Researcher: The target is the copper chaperone CopZ, and the binder is an antibody Fv, numbered sequentially along each chain.

Target: MKVETLKVKGMTCNHCKHAVETALVDIDGISKATVELDKGQVVVEFKKDVSKDVLRAAIDDAGYELIE

Starting design: VH: DVKLVESGGGLVKPGGSLKLSCAASGFTVSSAAMSWVRQTPEKRLEWVAIILKSLGRTYYSDSVKGRFTISRDNAKNTLYLQMSSLKSEDTAMYYCTRIDQSEIGLWYIGYWGQGTSVTVSS VL: DIQMTQSPASLSASVGETVTITCRASGNIDGALAWYQQKQGKSPQLLVYNANRLADGVPSRFSGSGSGTQYSLKINSLQPEDFGSYYCQHRIHPQVTFGGGTKLEIK

Predicted structure:
Amino acid sequence: MKVETLKVKGMTCNHCKHAVETALVDIDGISKATVELDKGQVVVEFKKDVSKDVLRAAIDDAGYELIE
Amino acid sequence: DVKLVESGGGLVKPGGSLKLSCAASGFTVSSAAMSWVRQTPEKRLEWVAIILKSLGRTYYSDSVKGRFTISRDNAKNTLYLQMSSLKSEDTAMYYCTRIDQSEIGLWYIGYWGQGTSVTVSS
Amino acid sequence: DIQMTQSPASLSASVGETVTITCRASGNIDGALAWYQQKQGKSPQLLVYNANRLADGVPSRFSGSGSGTQYSLKINSLQPEDFGSYYCQHRIHPQVTFGGGTKLEIK
């Protein structure tokens, strides 16, 4: 089980947290996602490998931009 | 210019099926989140289904989950709504919509089609 | 889930009057609110997004305001083309929630 931190641009409000967390948790291979609004990042717990392209697409679908 | 044109509505008996189409022009359907919104005879607006742009994940309102399927055909630039097990409460005007995002990521419906009418009655 | 309560459901006014329609959310939505106008026999059209930003081509007699749980659409100096229905809308991924609508009729 791996934990990674993703930097996300554009999360400026509380409902942004729910959107990003839901979009990530809907991906097969992610067990938990916790947005830290004050740091502009999301802490993700993985059950298995998930490609960066899939992570970027999910964050884009939530309305935000993966930086890193 | 963005344009959305719905078709496929009609009169259908309860338990029946219909497939709605939405021809898009002025943009690529895969470049935006797309949704179906319906307006009941009482003039209430109800969200039906959404397909997201990047992963193509789909979400449904509880009232249609398991009965309706949203999809898109990127080659034809067309959005679809396959409706099955139709009920009288599905009677509505069905609108194809494009969801736009503000610069701060807030979503809103930027474009609506003209609608296609679905009547479910004996 | 956030519930949207729109009021009034119906409103009669004369050309030239100023009217206000309100939308209250059951929880803080941080300005994530849009307004749509639906003229008789037409589809809805975007009027306001982000609570207070006018969509392209919307006359300046329209204005949106509010924060937190309370939002308003104001129409100054009503024109004949402004009569119809108005809807507020909030989105929290993946759901979309509309207010019940306000029918604005000529007195």

How does it sit?

Modeller: Heavy CDR-H2 lies against the target's helical stretch from A57 to D61 and reaches D26, while CDR-H3 meets A62 and G63. The light chain covers target C13 through T22. All structures and effects here come from comparing computed interfaces, not from measurement.

Researcher: What about heavy L52->A and L55->Y with light D30->G? L52 touches target D61, L55 packs on A57 and A58 with a backbone hydrogen bond to D61, and D30 touches C13.

Modeller: This design is predicted to bind far worse. No reliable pose emerges, so the contacts cannot explain it.

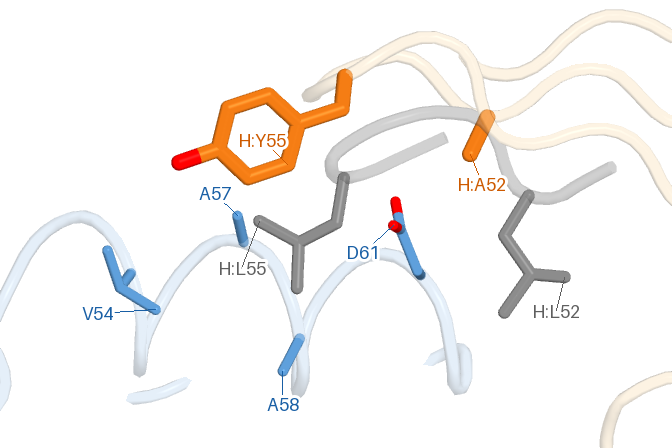
Heavy L55->Y and L52->A near target V54, A57, A58 and D61, with old side chains gray, new ones orange and target residues blue. Throughout, dashed lines are the polar contacts of just the one model drawn; the discussion ignores those that don't recur across predictions.

Researcher: Take heavy L52->T with light D30->Y and H93->F. Light H93, in CDR-L3, packs on target A19 and T22 and makes a backbone hydrogen bond to H18.

Modeller: The combination is predicted to be neutral, so the working design stays. Heavy T52 hydrogen-bonds to D61 and light Y30 to N14. Light F93 reaches A23 but lacks the H18 bond. Gains and losses may cancel.

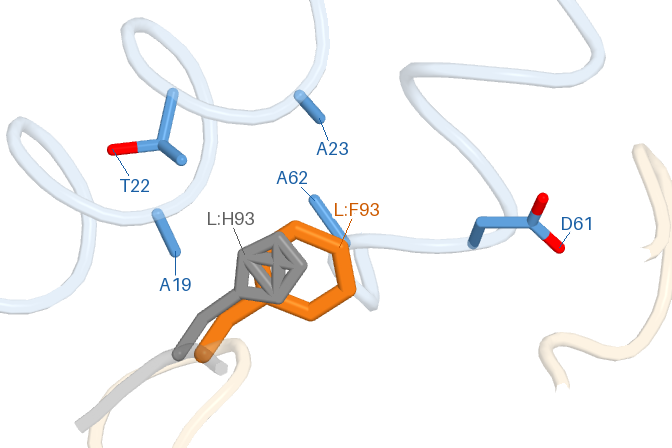
Light H93->F beside target A19, T22, A23, D61 and A62.

Researcher: And light D30->Y alone, replacing the CDR-L1 aspartate on target C13?

Modeller: Predicted affinity falls, and the pose is uncertain. Tyrosine here may have masked a benefit from the other changes in the previous design.

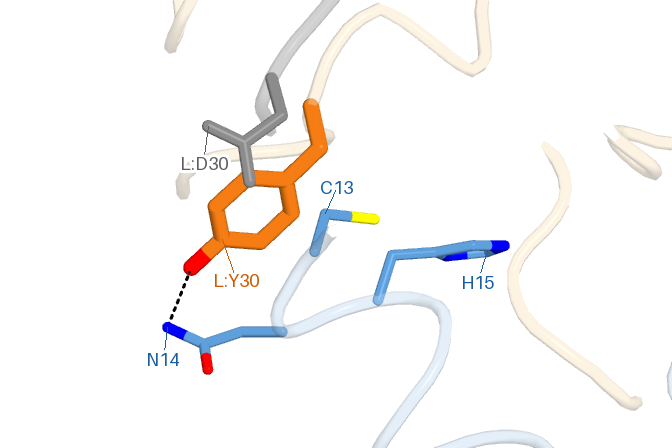
Light D30->Y near target C13, N14 and H15.

Researcher: Suppose heavy L55->Y comes with heavy W107->V and light D30->H. The old residues cover target A57 and A58, A62 and G63, and C13, respectively.

Modeller: That is expected to be a much weaker binder, with no dependable pose. Tyrosine may be too bulky against the helix, and valine too short to replace a ring, but neither is isolated.

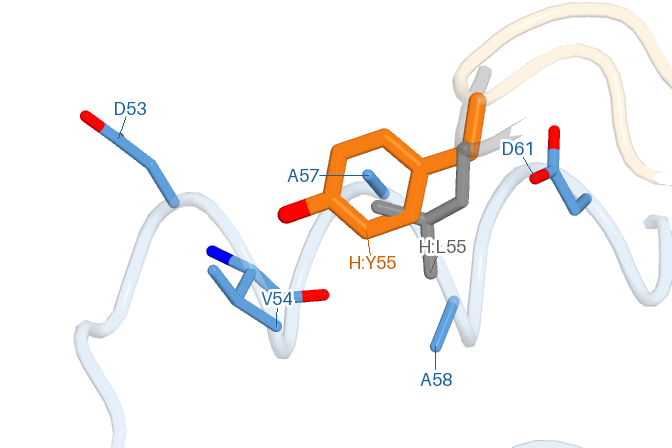
Heavy L55->Y near target D53, V54, A57, A58 and D61.

Researcher: What of heavy L55->M, G105->S and L106->S? L55 rests on those alanines. In CDR-H3, G105 grazes target G63 and Y64, and L106 grazes C13 and H15.

Modeller: These changes are predicted to diminish binding greatly. The model settles on no clear pose, leaving the cause open.

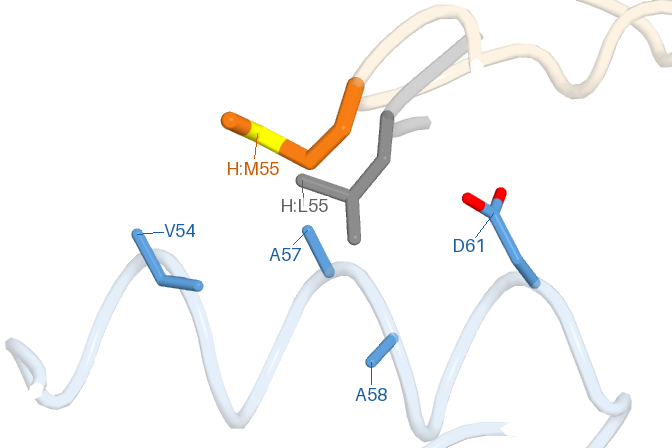
Heavy L55->M near target V54, A57, A58 and D61.

Researcher: Consider heavy L52->F, S54->Q and Y59->E. L52 touches target D61, S54 touches A57 and hydrogen-bonds to D60 and D61, and Y59 packs on and hydrogen-bonds to D26.

Modeller: They are predicted to be strongly deleterious, again without a trustworthy pose. Larger side chains could crowd D61, and glutamate could repel D26.

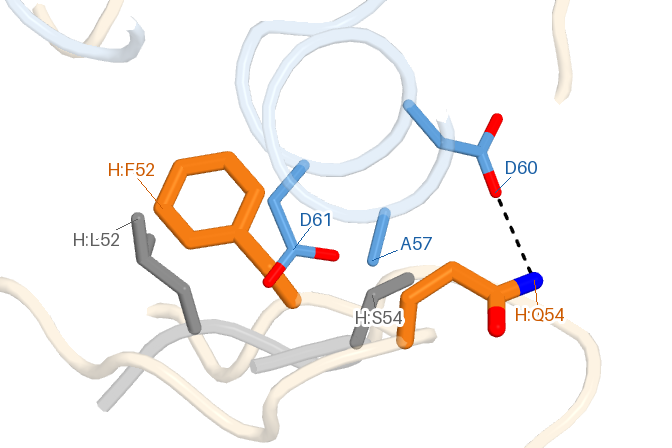
Heavy S54->Q and L52->F near target A57, D60 and D61.

Researcher: How about heavy G105->R with light R91->S and H93->F? G105 only brushes target G63 and Y64, R91 has no lasting contact, and H93 meets H18, A19 and T22.

Modeller: Predicted affinity rises, and this becomes the working design. Heavy R105 hydrogen-bonds to the G63 backbone and packs on Y64. Light F93 keeps the old contacts and adds A23 and A62, while S91 stays clear of the target. Phenylalanine plausibly suits this alanine-rich patch, and arginine has reach that glycine lacks, though the credit cannot be divided.

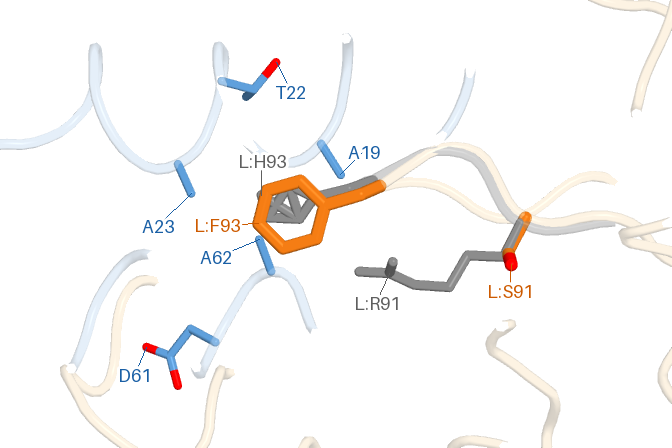
Light H93->F and R91->S, with target A19, T22, A23, D61 and A62.

Researcher: From there, what do light A32->M, H90->R and F93->W do? A32 touches target H15, H90 has no stable contact, and F93 covers the alanine patch.

Modeller: The design is predicted to bind worse. M32 still touches H15 and R90 hydrogen-bonds to it, but W93 retains only A19 and A62. The larger ring may fit less well.

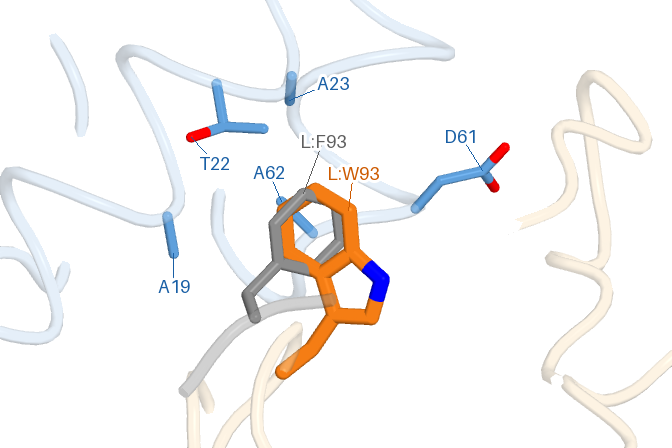
Light F93->W beside target A19, T22, A23, D61 and A62.

Researcher: Next come heavy L52->N and R105->P with light F93->L. L52 touches target D61, R105 holds G63 and Y64, and F93 spans A19, T22, A23 and A62.

Modeller: Predicted affinity falls sharply. N52 still touches D61, and P105 packs on G10 and Y64 without the G63 bond. L93 merely skims D61 and A62, and heavy K53 loses a salt bridge to D60. Leucine probably covers the patch poorly, and proline has no NH to donate.

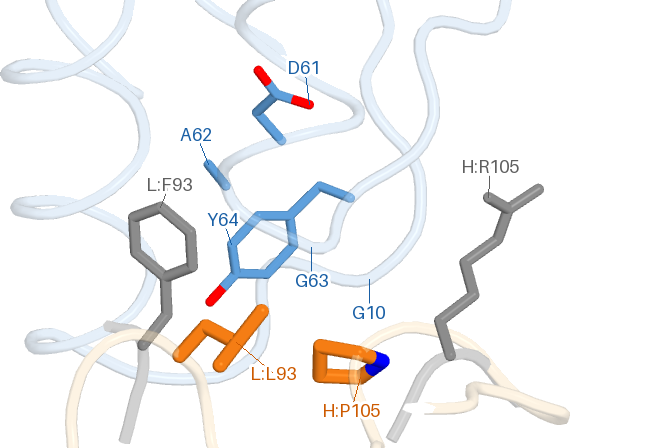
Light F93->L and heavy R105->P near target G10, D61, A62, G63 and Y64, with the old binder laid onto the new pose.

Researcher: What about just heavy L52->T, where leucine packs on target D61?

Modeller: It is predicted to be beneficial and joins the working design. T52 keeps the packing and adds a hydrogen bond, so a small hydroxyl side chain seems to suit this carboxylate. Elsewhere, heavy I104 gains K9 and Y64, heavy R105 now bonds to G63 backbone to backbone, and heavy S54 releases A57 and D60.

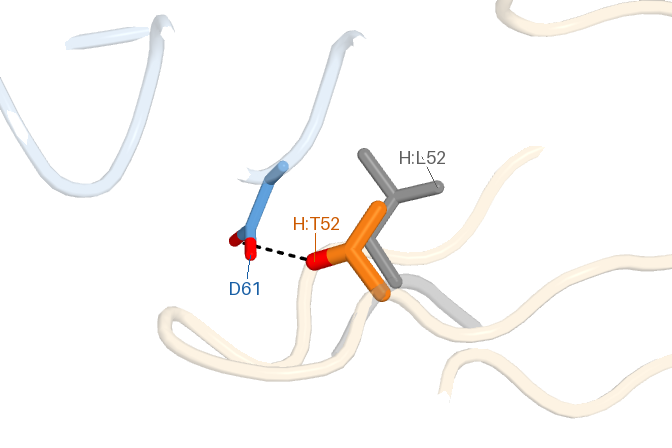
Heavy L52->T beside target D61.

Researcher: Now take heavy I104->L and R105->G with light I92->D. I104 packs on target K9, Y64 and E65. R105 hydrogen-bonds to T12 and G63 and packs on Y64, and I92 touches H15.

Modeller: This is expected to be a weaker binder. Light D92 hydrogen-bonds to H18, but heavy L104 and G105 make only glancing contact. CDR-H3 likely loses its hold around Y64.

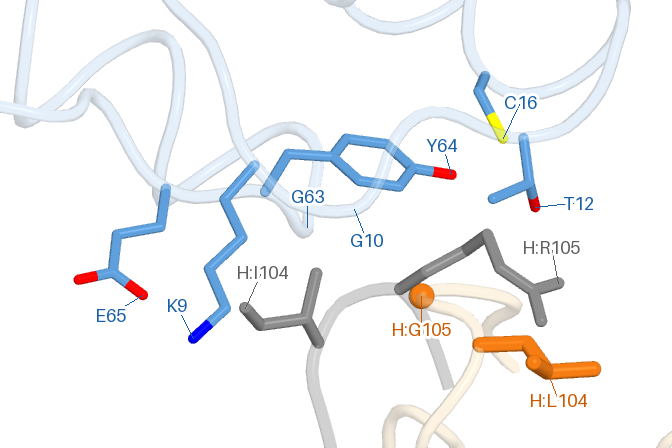
Heavy R105->G and I104->L near target K9, G10, T12, G63, Y64 and E65.

Researcher: And heavy G56->D, Q101->N and W107->E? G56 brushes target D61, Q101 packs on G63 and hydrogen-bonds to its backbone, and W107 rests on A62.

Modeller: The design is predicted to bind far worse. D56 makes no lasting contact, N101 only grazes G63, and E107 only grazes D61. Asparagine may be too short, and the added acids are probably unwelcome near D60 and D61.

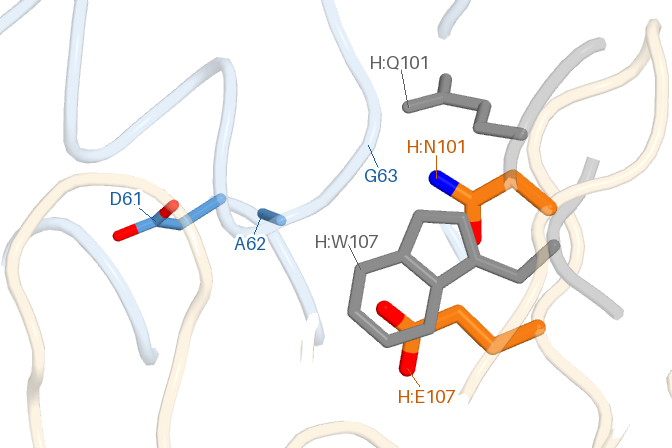
Heavy W107->E and Q101->N near target D61, A62 and G63.

Researcher: What happens with heavy L55->N, Y59->F and R105->K? L55 lies on target A57 and A58, Y59 hydrogen-bonds to D26, and R105 engages T12, G63 and Y64.

Modeller: They are predicted to diminish binding substantially. K105 reproduces arginine's contacts, but N55 scarcely touches the helix, and F59 packs on D26 without a hydroxyl to bond with. Those losses are the likelier causes.

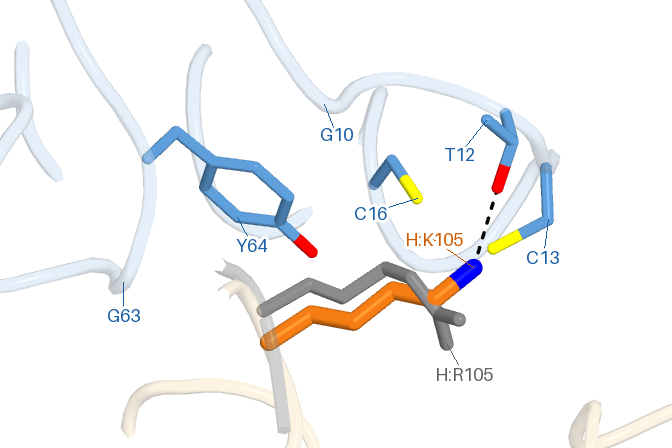
Heavy R105->K near target T12, G63 and Y64.

Researcher: Consider heavy S54->V and Y59->T with light I92->L. S54 hydrogen-bonds to target D61, Y59 to D26, and I92 packs on H15.

Modeller: Predicted affinity drops steeply. Light L92 keeps H15 and adds a backbone bond. Heavy V54 packs on A57 and D61 but bonds only through its backbone, and heavy T59 loses the target. Giving up side-chain bonds to the aspartates probably costs more than packing returns.

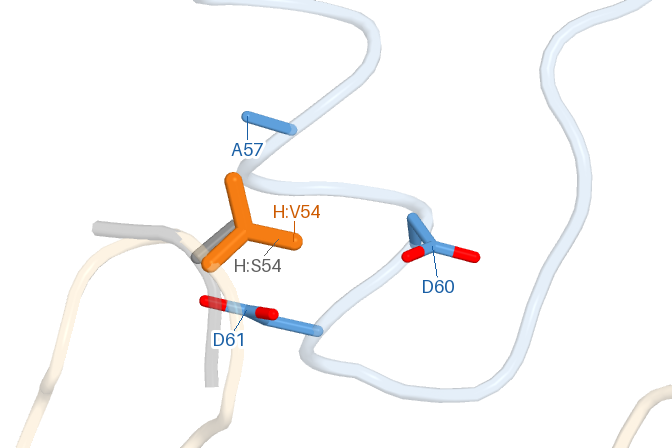
Heavy S54->V beside target A57, D60 and D61.

Researcher: How about heavy K53->R and R105->G with light G31->N? K53 forms a salt bridge with target D60, R105 engages T12, G63 and Y64, and G31 has no steady partner.

Modeller: The set is predicted to be deleterious. R53 preserves the salt bridge and N31 stays out of contact, while G105 only brushes G63 and Y64. Losing arginine at heavy 105 is again a plausible cause.

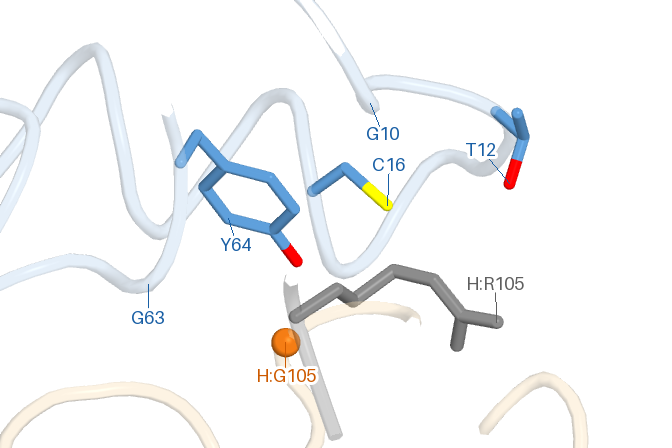
Heavy R105->G near target G10, T12, C16, G63 and Y64.

Researcher: What about heavy R57->M and W107->F with light G27->L? R57 packs on target D26 and hydrogen-bonds to its backbone, W107 touches A62, and G27 has no stable contact.

Modeller: These changes are predicted to boost binding and are carried forward. M57 keeps the packing on D26 without the bond, F107 covers A62 and G63, and light L27 reaches H15. Added nonpolar contact may outweigh the lost bond, though no change is isolated.

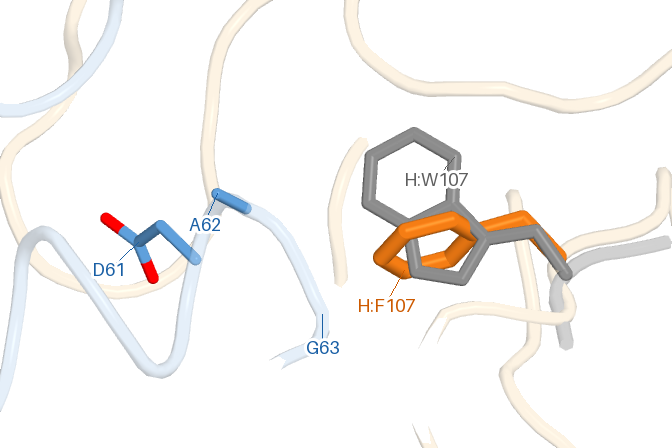
Heavy W107->F beside target D61, A62 and G63.

Researcher: Which design is best overall?

Modeller: That one. It carries heavy L52->T, R57->M, G105->R and W107->F with light G27->L, R91->S and H93->F. It is predicted to bind far better than the start, with a confidently modelled interface.

Final design: VH: DVKLVESGGGLVKPGGSLKLSCAASGFTVSSAAMSWVRQTPEKRLEWVAIITKSLGMTYYSDSVKGRFTISRDNAKNTLYLQMSSLKSEDTAMYYCTRIDQSEIRLFYIGYWGQGTSVTVSS VL: DIQMTQSPASLSASVGETVTITCRASLNIDGALAWYQQKQGKSPQLLVYNANRLADGVPSRFSGSGSGTQYSLKINSLQPEDFGSYYCQHSIFPQVTFGGGTKLEIK

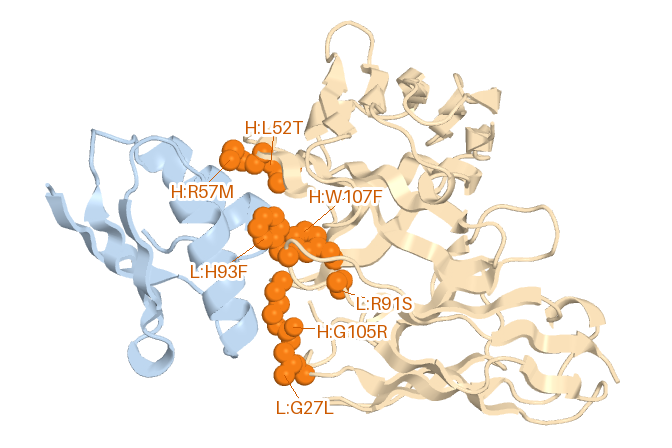
The whole final complex, with the target pale blue, the binder pale orange and side chains that differ from the start as orange spheres.

Researcher: So what does this target want?

Modeller: The predictions favor hydrogen-bond donors and positive charge facing its aspartates: small hydroxyl side chains at heavy 52 and 54 for D61, a base at heavy 53 for D60, and tyrosine at heavy 59 for D26.

They favor nonpolar cover nearby: leucine at heavy 55 on I27, V54, A57 and A58, and phenylalanines at light 93 on A19, A23 and A62 and at heavy 107 on A62 and G63. Heavy Q101, I104 and R105 hold the loop around G63 and Y64, while light L27 and I92 pack on H15.

They disfavor tyrosine at light 30. Less certainly, since these changes come in groups, they argue against acids near the target's aspartates, replacing heavy L55 or Y59, glycine or proline at heavy 105, and tryptophan or leucine at light 93.